# Mutating a nanobody against a SLAP domain-containing protein

The target was a SLAP domain-containing protein from Savagea, possibly a single domain of it, and the binder was a nanobody of 118 residues. All structures and binding changes here were computed by a model, and none was measured.

Target sequence: MQIQFHPTWERQLSKSDLDIWKQTYETSTSKTNERFSPILPVRKKDGGIAVHTFIQNASDHILRIEAPKMNYETNNTLIATAQFPYTLEIPANSVMPWTFVFSKTMLRNDEHLHGQLHWTNC

Starting nanobody: QVQLVETGGGLVQAGGSLRLSCATSGFTISGYLGGWYRQAPGKERELVASIFLFNVTKYADSVKGRFTISRDNAKNTISLEMNSLKPDDTAVYYCNIKDLFLPDLNNWGQGTQVTVSS

Predicted starting complex, target first:
């Protein structure tokens, strides 16, 4: 699978920055069937959580994630939930780096940082 | 405010070693691209080493095998261990923190002088 970038990011990132992303993906070679892997959460200064991930599409067709309702959760606990007003299109046989930003108001539990992402189209 | 403070520069004889440190404040560094750059008089600033997610590192060809970048997320520091120093390594060394999703978040330290005498 190849790393691909959202068109807006591709316009904003330098060639050097894009090459760093490509190297980072190649080094993290533990590829899985999981839609969102790895999960790299960061606690924001305002108390929210930014969840960095690769969105993985191992299929032969475009994956569309439209206005997703994203749940960030660990086992028995919902950490955060939000519906995002955007559409992501991940090309066939590709991965796309993305960050789901959960503001403080989107948190349902602030005791946990590490979890997994789940989504549905709306 | 984001602040970056470099320490550890100085004068050293060729073949010697220095360790540069960059202390950061105002945010957590774990999700950002960290880097060391250098600029010699009359030359363009160049990347020396960078460290990103999963501790993925990149080095300029001129320093490979001699320099090591590292990051301590608990201390919010980025370090550059410089061994087998050469006169050509003489430059001002700058710490850099960059958000690869927000291009206008690109923070530089004020720099620390490294001078390698023959």
């Amino acid at each position: 699978m190849q790393i691909q970038f959202h068109p807006t990011w591709e316009r904003q990132l330098s060639k050097s920055d894009l090459d760093i992303w490509k190297q980072t993906y190649e080094t993290s070679t533990s590829k899985t069937n999981e839609r969102f892997s790895p999960i790299l959460p960061v606690r924001k200064k305002d108390g929210g959580i930014a969840v960095h991930t690769f969105i993985q599409n191992a299929s032969d067709h475009i994956l569309r994630i439209e206005a997703p309702k994203m749940n960030y959760e660990t086992n028995n606990t919902l950490i955060a939930t939000a519906q995002f007003p955007y559409t992501l299109e991940i090309p066939a046989n590709s991965v796309m780096p993305w960050t789901f930003v959960f503001s403080k108001t989107m948190l349902r539990n602030d005791e946990h940082l590490h979890g997994q992402l789940h989504w549905t189209n709306c | 405010q984001v602040q970056l403070v470099e320490t550890g520069g100085g004068l050293v004889q060729a073949g010697g070693s220095l360790r540069l440190s960059c202390a950061t404040s105002g945010f957590t560094i774990s999700g950002y691209l960290g880097g060391w750059y250098r600029q010699a008089p009359g030359k363009e600033r160049e990347l020396v080493a960078s460290i990103f997610l999963f501790n993925v590192t990149k080095y300029a060809d001129s320093v490979k095998g001699r320099f090591t970048i590292s990051r301590d997320n608990a201390k919010n520091t980025i370090s550059l261990e410089m061994n087998s120093l050469k006169p050509d390594d003489t430059a001002v060394y700058y710490c850099n923190i960059k958000d690869l999703f927000l291009p206008d978040l690109n923070n530089w330290g004020q720099g620390t002088q490294v001078t390698v005498s023959s």

Numbering runs sequentially along each chain, not by an antibody scheme.

The starting design sat across a target helix and the neighbouring strands. The nanobody's L33 (CDR1) touched target I20. In CDR2, F52, L53, F54 and V56 covered the helix from I20 to T27 and reached toward target L40, while the backbone of T57 hydrogen-bonded to target Q23. In CDR3, K98 formed a salt bridge with target D17, and L100 and F101 met target W21. Each step mutated the working design, meaning the best one so far.

## 1. N55->D

The prediction for N55->D was that binding stayed flat. Neither side chain at this CDR2 position made steady contact with the target, so the new charge had no obvious partner. N55 was kept.

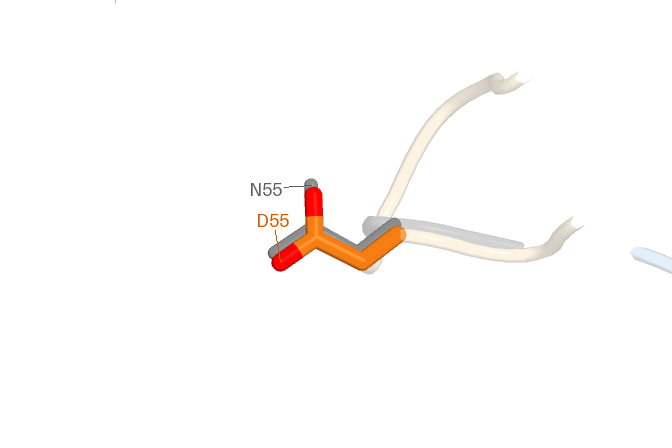
N55->D, with no target residue near enough to draw; in the close-ups the old side chain is gray, the new one orange and target residues blue. Only one of the repeated predictions is pictured each time, with dashes for its possible hydrogen bonds; the text counts only contacts that most of the models share.

## 2. G26->A

With G26->A applied, predicted binding was maintained. This CDR1 position only grazed target K45, with or without the added methyl group, and the glycine stayed.

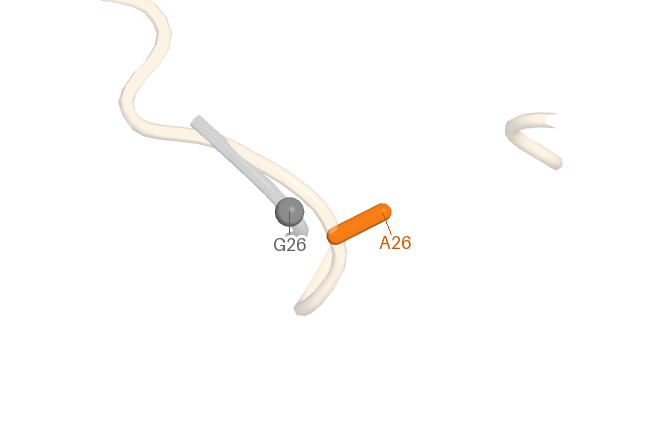
G26->A, with no target residue close enough to be drawn.

## 3. T57->S

With T57->S, the modelled association deteriorated. T57 in CDR2 had hydrogen-bonded to target Q23 through its backbone, which serine could also do in principle, but the variant could not be placed reliably on the target. Threonine's branched side chain may have helped hold the local conformation, and it was retained.

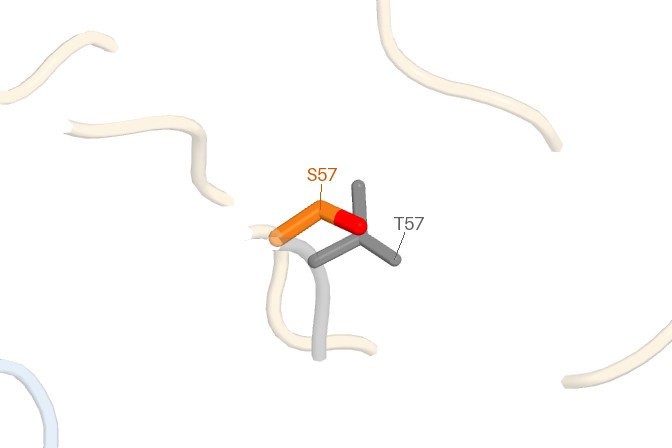
T57->S, with no target residue close enough to be drawn.

## 4. V56->N

The V56->N variant was predicted to bind more weakly than the working design. The CDR2 valine had rested against Q23, T24 and T27 on the target helix, and asparagine gave no trustworthy pose. A polar amide was probably a poor substitute for a compact nonpolar group there, so V56 remained.

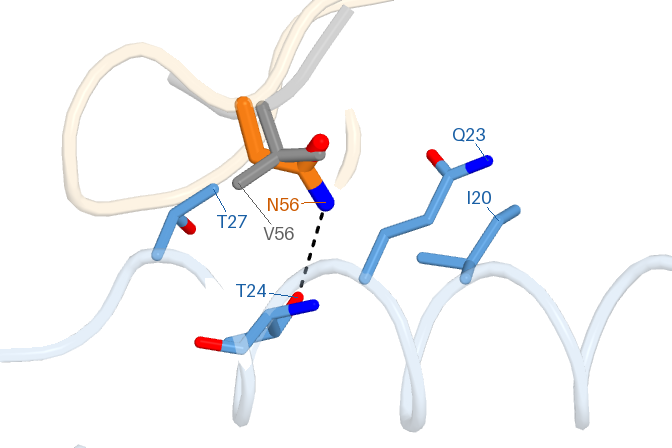
V56->N beside target I20, Q23, T24 and T27.

## 5. F54->Y

For F54->Y, computed binding was level. The nanobody's F54, in CDR2, had touched target T24, S28, P38, L40 and the target's own F54. Tyrosine held only T24 and S28, which suggested that the other contacts were dispensable. The mutation was not adopted.

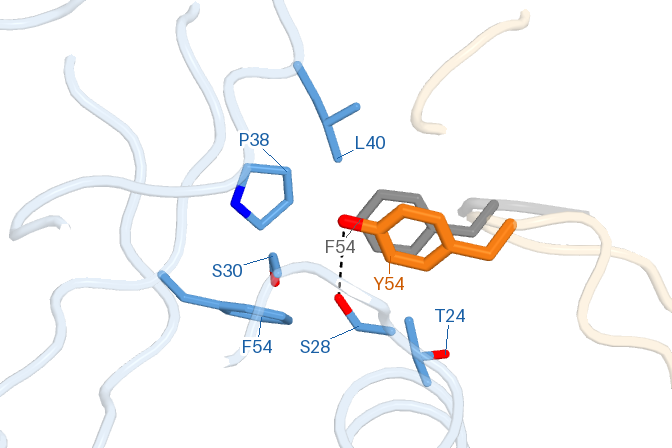
F54->Y with target T24, S28, S30, P38, L40 and F54.

## 6. P103->F

With P103->F applied, predicted binding was greatly enhanced. The CDR3 proline had just brushed target Q12, whereas phenylalanine lay against W9, Q12 and L13. The large ring probably covered a mostly hydrophobic patch that proline could not reach.

Elsewhere, the nanobody's K58 gained a hydrogen bond to target S16 and L102 met target T99, while L33 lost target I20 and F54 lost target P38. This became the working design.

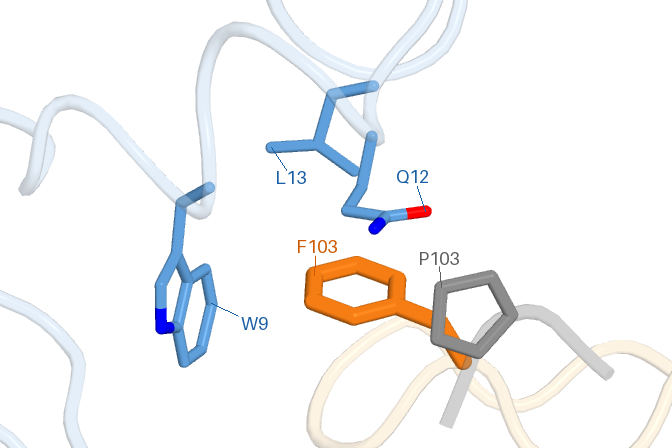
P103->F with target W9, Q12 and L13, the old binder laid onto the new pose.

## 7. K58->F

With K58->F, the modelled association held steady. The CDR2 lysine had a hydrogen bond to target S16, a salt bridge to D19 and contact with I20. Phenylalanine gave up the polar interactions and leaned on I20 and Q23, apparently an even trade. K58 stayed for this step.

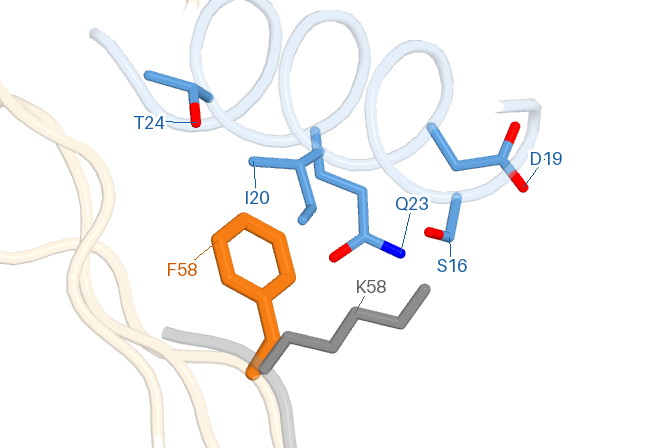
K58->F with target S16, D19, I20, Q23 and T24.

## 8. F54->H

The F54->H variant was expected to bind less tightly than the working design. Histidine touched target L40 in place of T24 and S28. The nanobody's F52 and L53 also lost target T24 and V56 lost T27, although F101 gained target T99. Since tyrosine had been tolerated, the smaller, more polar ring probably supported CDR2 less well against the helix. F54 was retained.

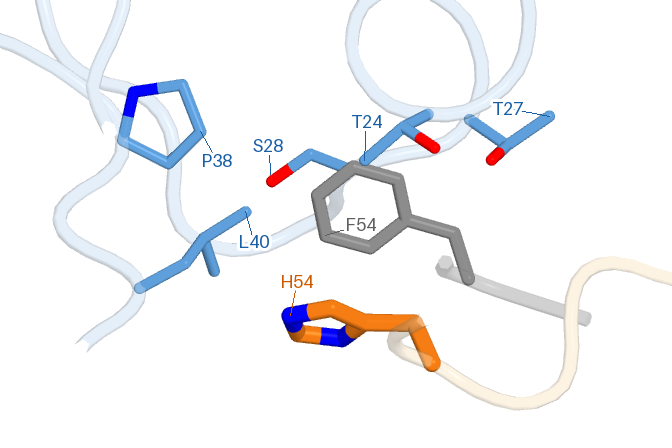
F54->H with target T24, T27, S28, P38 and L40.

## 9. K58->L

For K58->L, predicted binding went up. Leucine abandoned the hydrogen bond and salt bridge and settled against target S16 and I20. The nanobody's L33 regained target I20, while L100 lost a backbone hydrogen bond to target W21.

Exposed salt bridges often contribute little, because water competes for both partners. As phenylalanine had only broken even, the gain probably reflected leucine's fit near I20 more than hydrophobicity alone. L58 was carried forward.

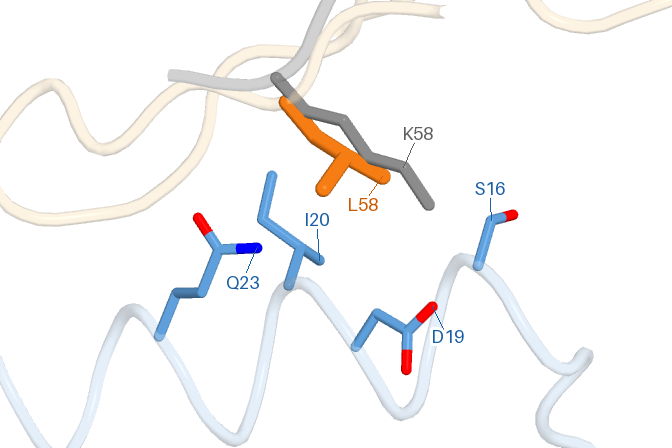
K58->L with target S16, D19, I20 and Q23.

## 10. F103->L

With F103->L applied, computed binding was reduced. Leucine kept target Q12 but lost W9 and L13, so the smaller side chain seemed unable to span the patch. F103 stayed.

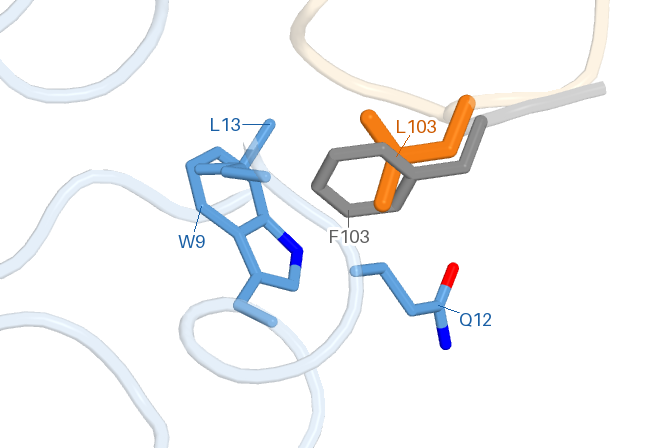
F103->L with target W9, Q12 and L13.

## 11. F101->V

With F101->V, the predicted association was about unchanged. The CDR3 phenylalanine had touched target W9, W21 and H52, while valine met T99 instead. The nanobody's L33 and K98 gained packing against target D17 and L53 reached H52, but F52, L53 and F54 all came off target T24. These gains and losses may have cancelled, and F101 was kept.

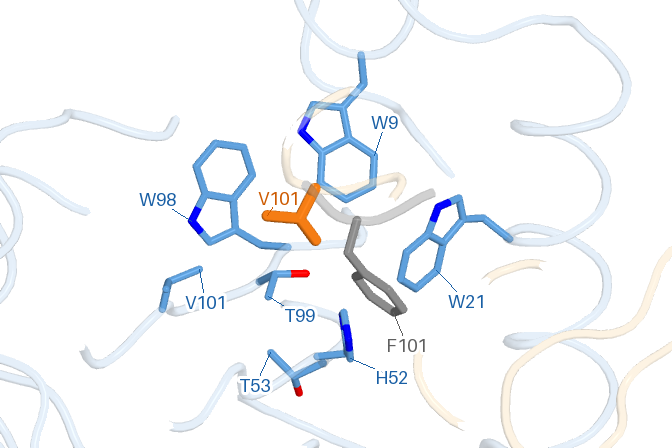
F101->V with target W9, W21, H52, T53, W98, T99 and V101.

## 12. L100->Y

The L100->Y variant was predicted to bind far more weakly than the working design. The CDR3 leucine had fitted against target D17 and W21, and tyrosine kept only W21. The nanobody's F103 also lost target W9, though Y32 picked up target V42. The long, rigid side chain was probably too bulky here and disturbed its CDR3 neighbours. L100 remained.

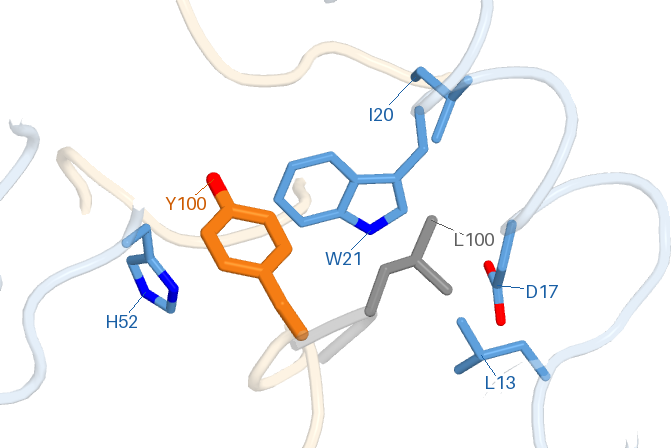
L100->Y with target L13, D17, I20, W21 and H52.

## 13. G31->T

For G31->T, modelled binding rose. The CDR1 glycine had made no steady contact, whereas threonine reached L40 and H52 on the target's strands, plausibly filling unused space.

CDR2 adjusted too. L53 traded target T24 for W21, L58 traded S16 for Q23, V56 lost Q23, and the nanobody's F54 met target F54. T31 joined the working design.

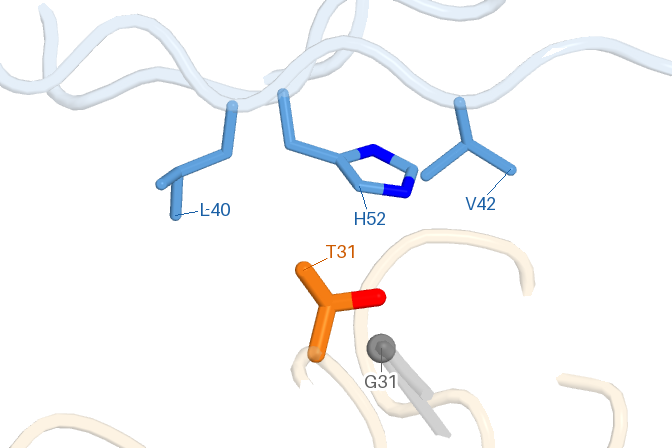
G31->T with target L40, V42 and H52.

## 14. F101->L

With F101->L applied, predicted binding fell. Like valine, leucine left target W9, W21 and H52 for T99, and this time the pose shifted. The nanobody's T31 moved from target L40 and H52 to V42, and F52 lost target T24, while L33 gained D17 and L53 gained H52.

Losing the ring could not be the whole explanation, because valine had been neutral. Dislodging the newly added T31 may have mattered, but both the side chain and the background differed between the two tests. F101 was retained.

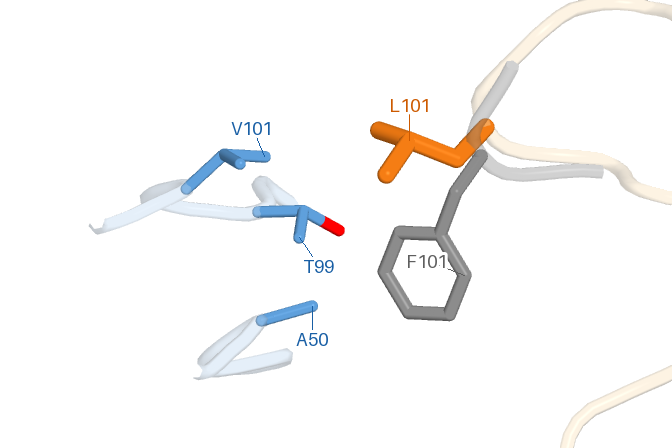
F101->L with target A50, T99 and V101, the old binder laid onto the new pose.

## 15. N55->D

With N55->D, now on the updated working design, the computed association again held. Position 55 still had no lasting contact with the target as either residue, and the asparagine stayed.

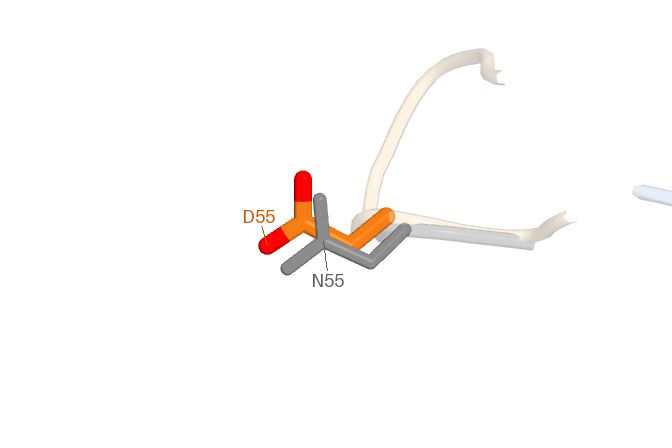
N55->D, with no target residue close enough to be drawn.

## 16. D104->K

The D104->K variant was predicted to bind more tightly than the working design. Neither residue at this CDR3 position touched the target steadily. Elsewhere, L53 regained target T24, V56 regained Q23 and L102 reached V101, while T31 lost target L40, F101 lost W9 and the nanobody's F54 lost target F54.

These contacts did not clearly explain the gain. The charge reversal might have altered the loop's conformation or suited the acidic D17 and D19 of the target from a distance. K104 was carried forward.

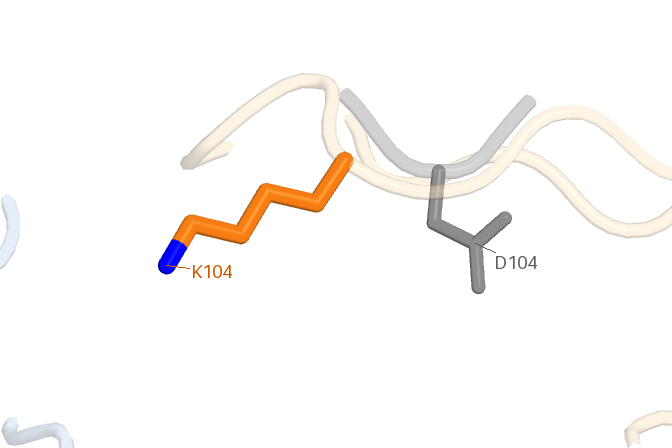
D104->K, with no target residue close enough to be drawn.

## 17. L53->Y

For L53->Y, predicted binding dropped sharply. The CDR2 leucine had bridged T24 on the target helix and L40 on a strand, and tyrosine kept only L40. The junction probably lacked room for a long ring with a hydroxyl tip. L53 stayed.

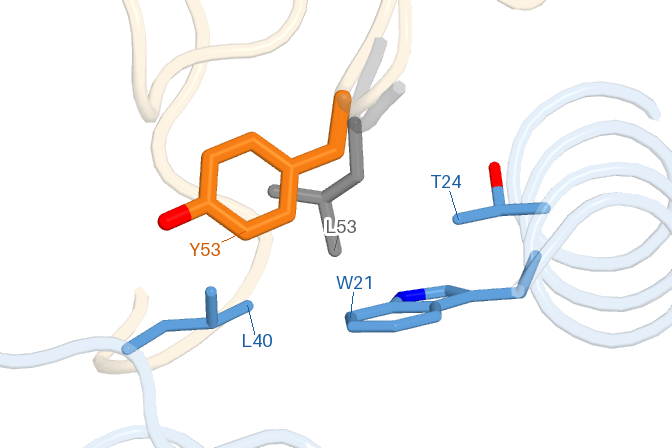
L53->Y with target W21, T24 and L40.

## 18. F103->L

With F103->L applied to the current working design, modelled binding was again reduced. This time leucine touched target W9 as well as Q12, but it still missed L13. Both tests therefore pointed to the reach and broad face of phenylalanine, which was kept.

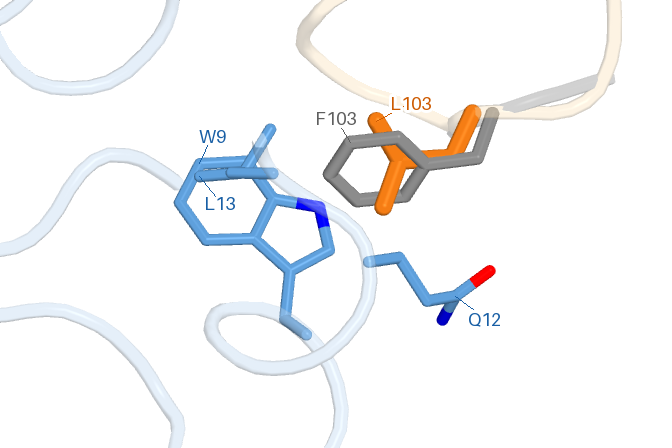
F103->L in the later background, with target W9, Q12 and L13.

## 19. V56->Y

With V56->Y, the predicted association deteriorated severely. Valine had lain against target Q23, T24 and T27, and the tyrosine variant had no dependable pose. Taken with the asparagine result, this suggested that the site needed a side chain both small and nonpolar. V56 was retained.

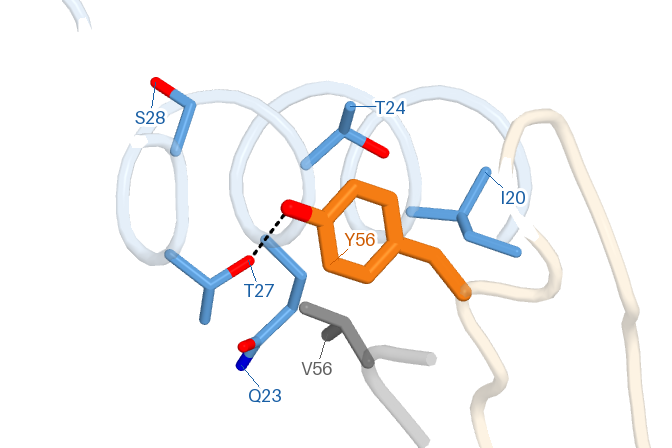
V56->Y with target I20, Q23, T24, T27 and S28.

## The final design

The best design came from step 16 and carried G31->T/K58->L/P103->F/D104->K. It was predicted to bind far better than the start, with a confidently modelled interface.

Final nanobody: QVQLVETGGGLVQAGGSLRLSCATSGFTISTYLGGWYRQAPGKERELVASIFLFNVTLYADSVKGRFTISRDNAKNTISLEMNSLKPDDTAVYYCNIKDLFLFKLNNWGQGTQVTVSS

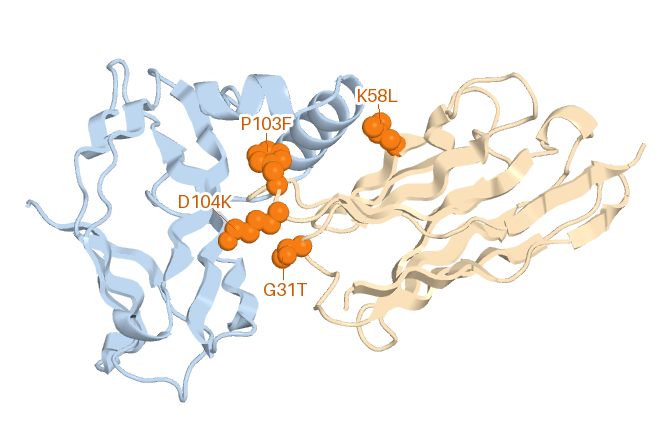
The final complex, with the target pale blue, the binder pale orange and the side chains that differ from the start as orange spheres.

## What this target wants

The predictions favored close, mostly nonpolar packing along the target helix and the adjoining strands. The largest gain came from phenylalanine at binder position 103, covering target W9, Q12 and L13, where leucine fell short. Threonine at 31 added contact with the strands, ending against target V42 and H52. Leucine at 58 and lysine at 104 were also favored, although neither was among the final model's main contacts.

The core of the interface called for well-matched sizes. The models preferred leucine at 53 between target T24 and L40, valine at 56 against Q23, T24 and T27, and leucine at 100 against D17 and W21. Position 54 accepted phenylalanine or tyrosine over target T24 and S28. F101 met target W21 and H52, though valine had matched it in an earlier background. L33 and F52 on target I20, L102 on T99 and V101, and the K98 salt bridge to D17 completed the interface but were never varied.

The predictions argued most strongly against tyrosine at 53, 56 or 100, and also against asparagine at 56, histidine at 54, serine at 57 and leucine at 101. The small changes tried at 26 and 55 made no evident difference. Added bulk was favored where target surface lay uncovered, and disfavored where a compact side chain already fitted.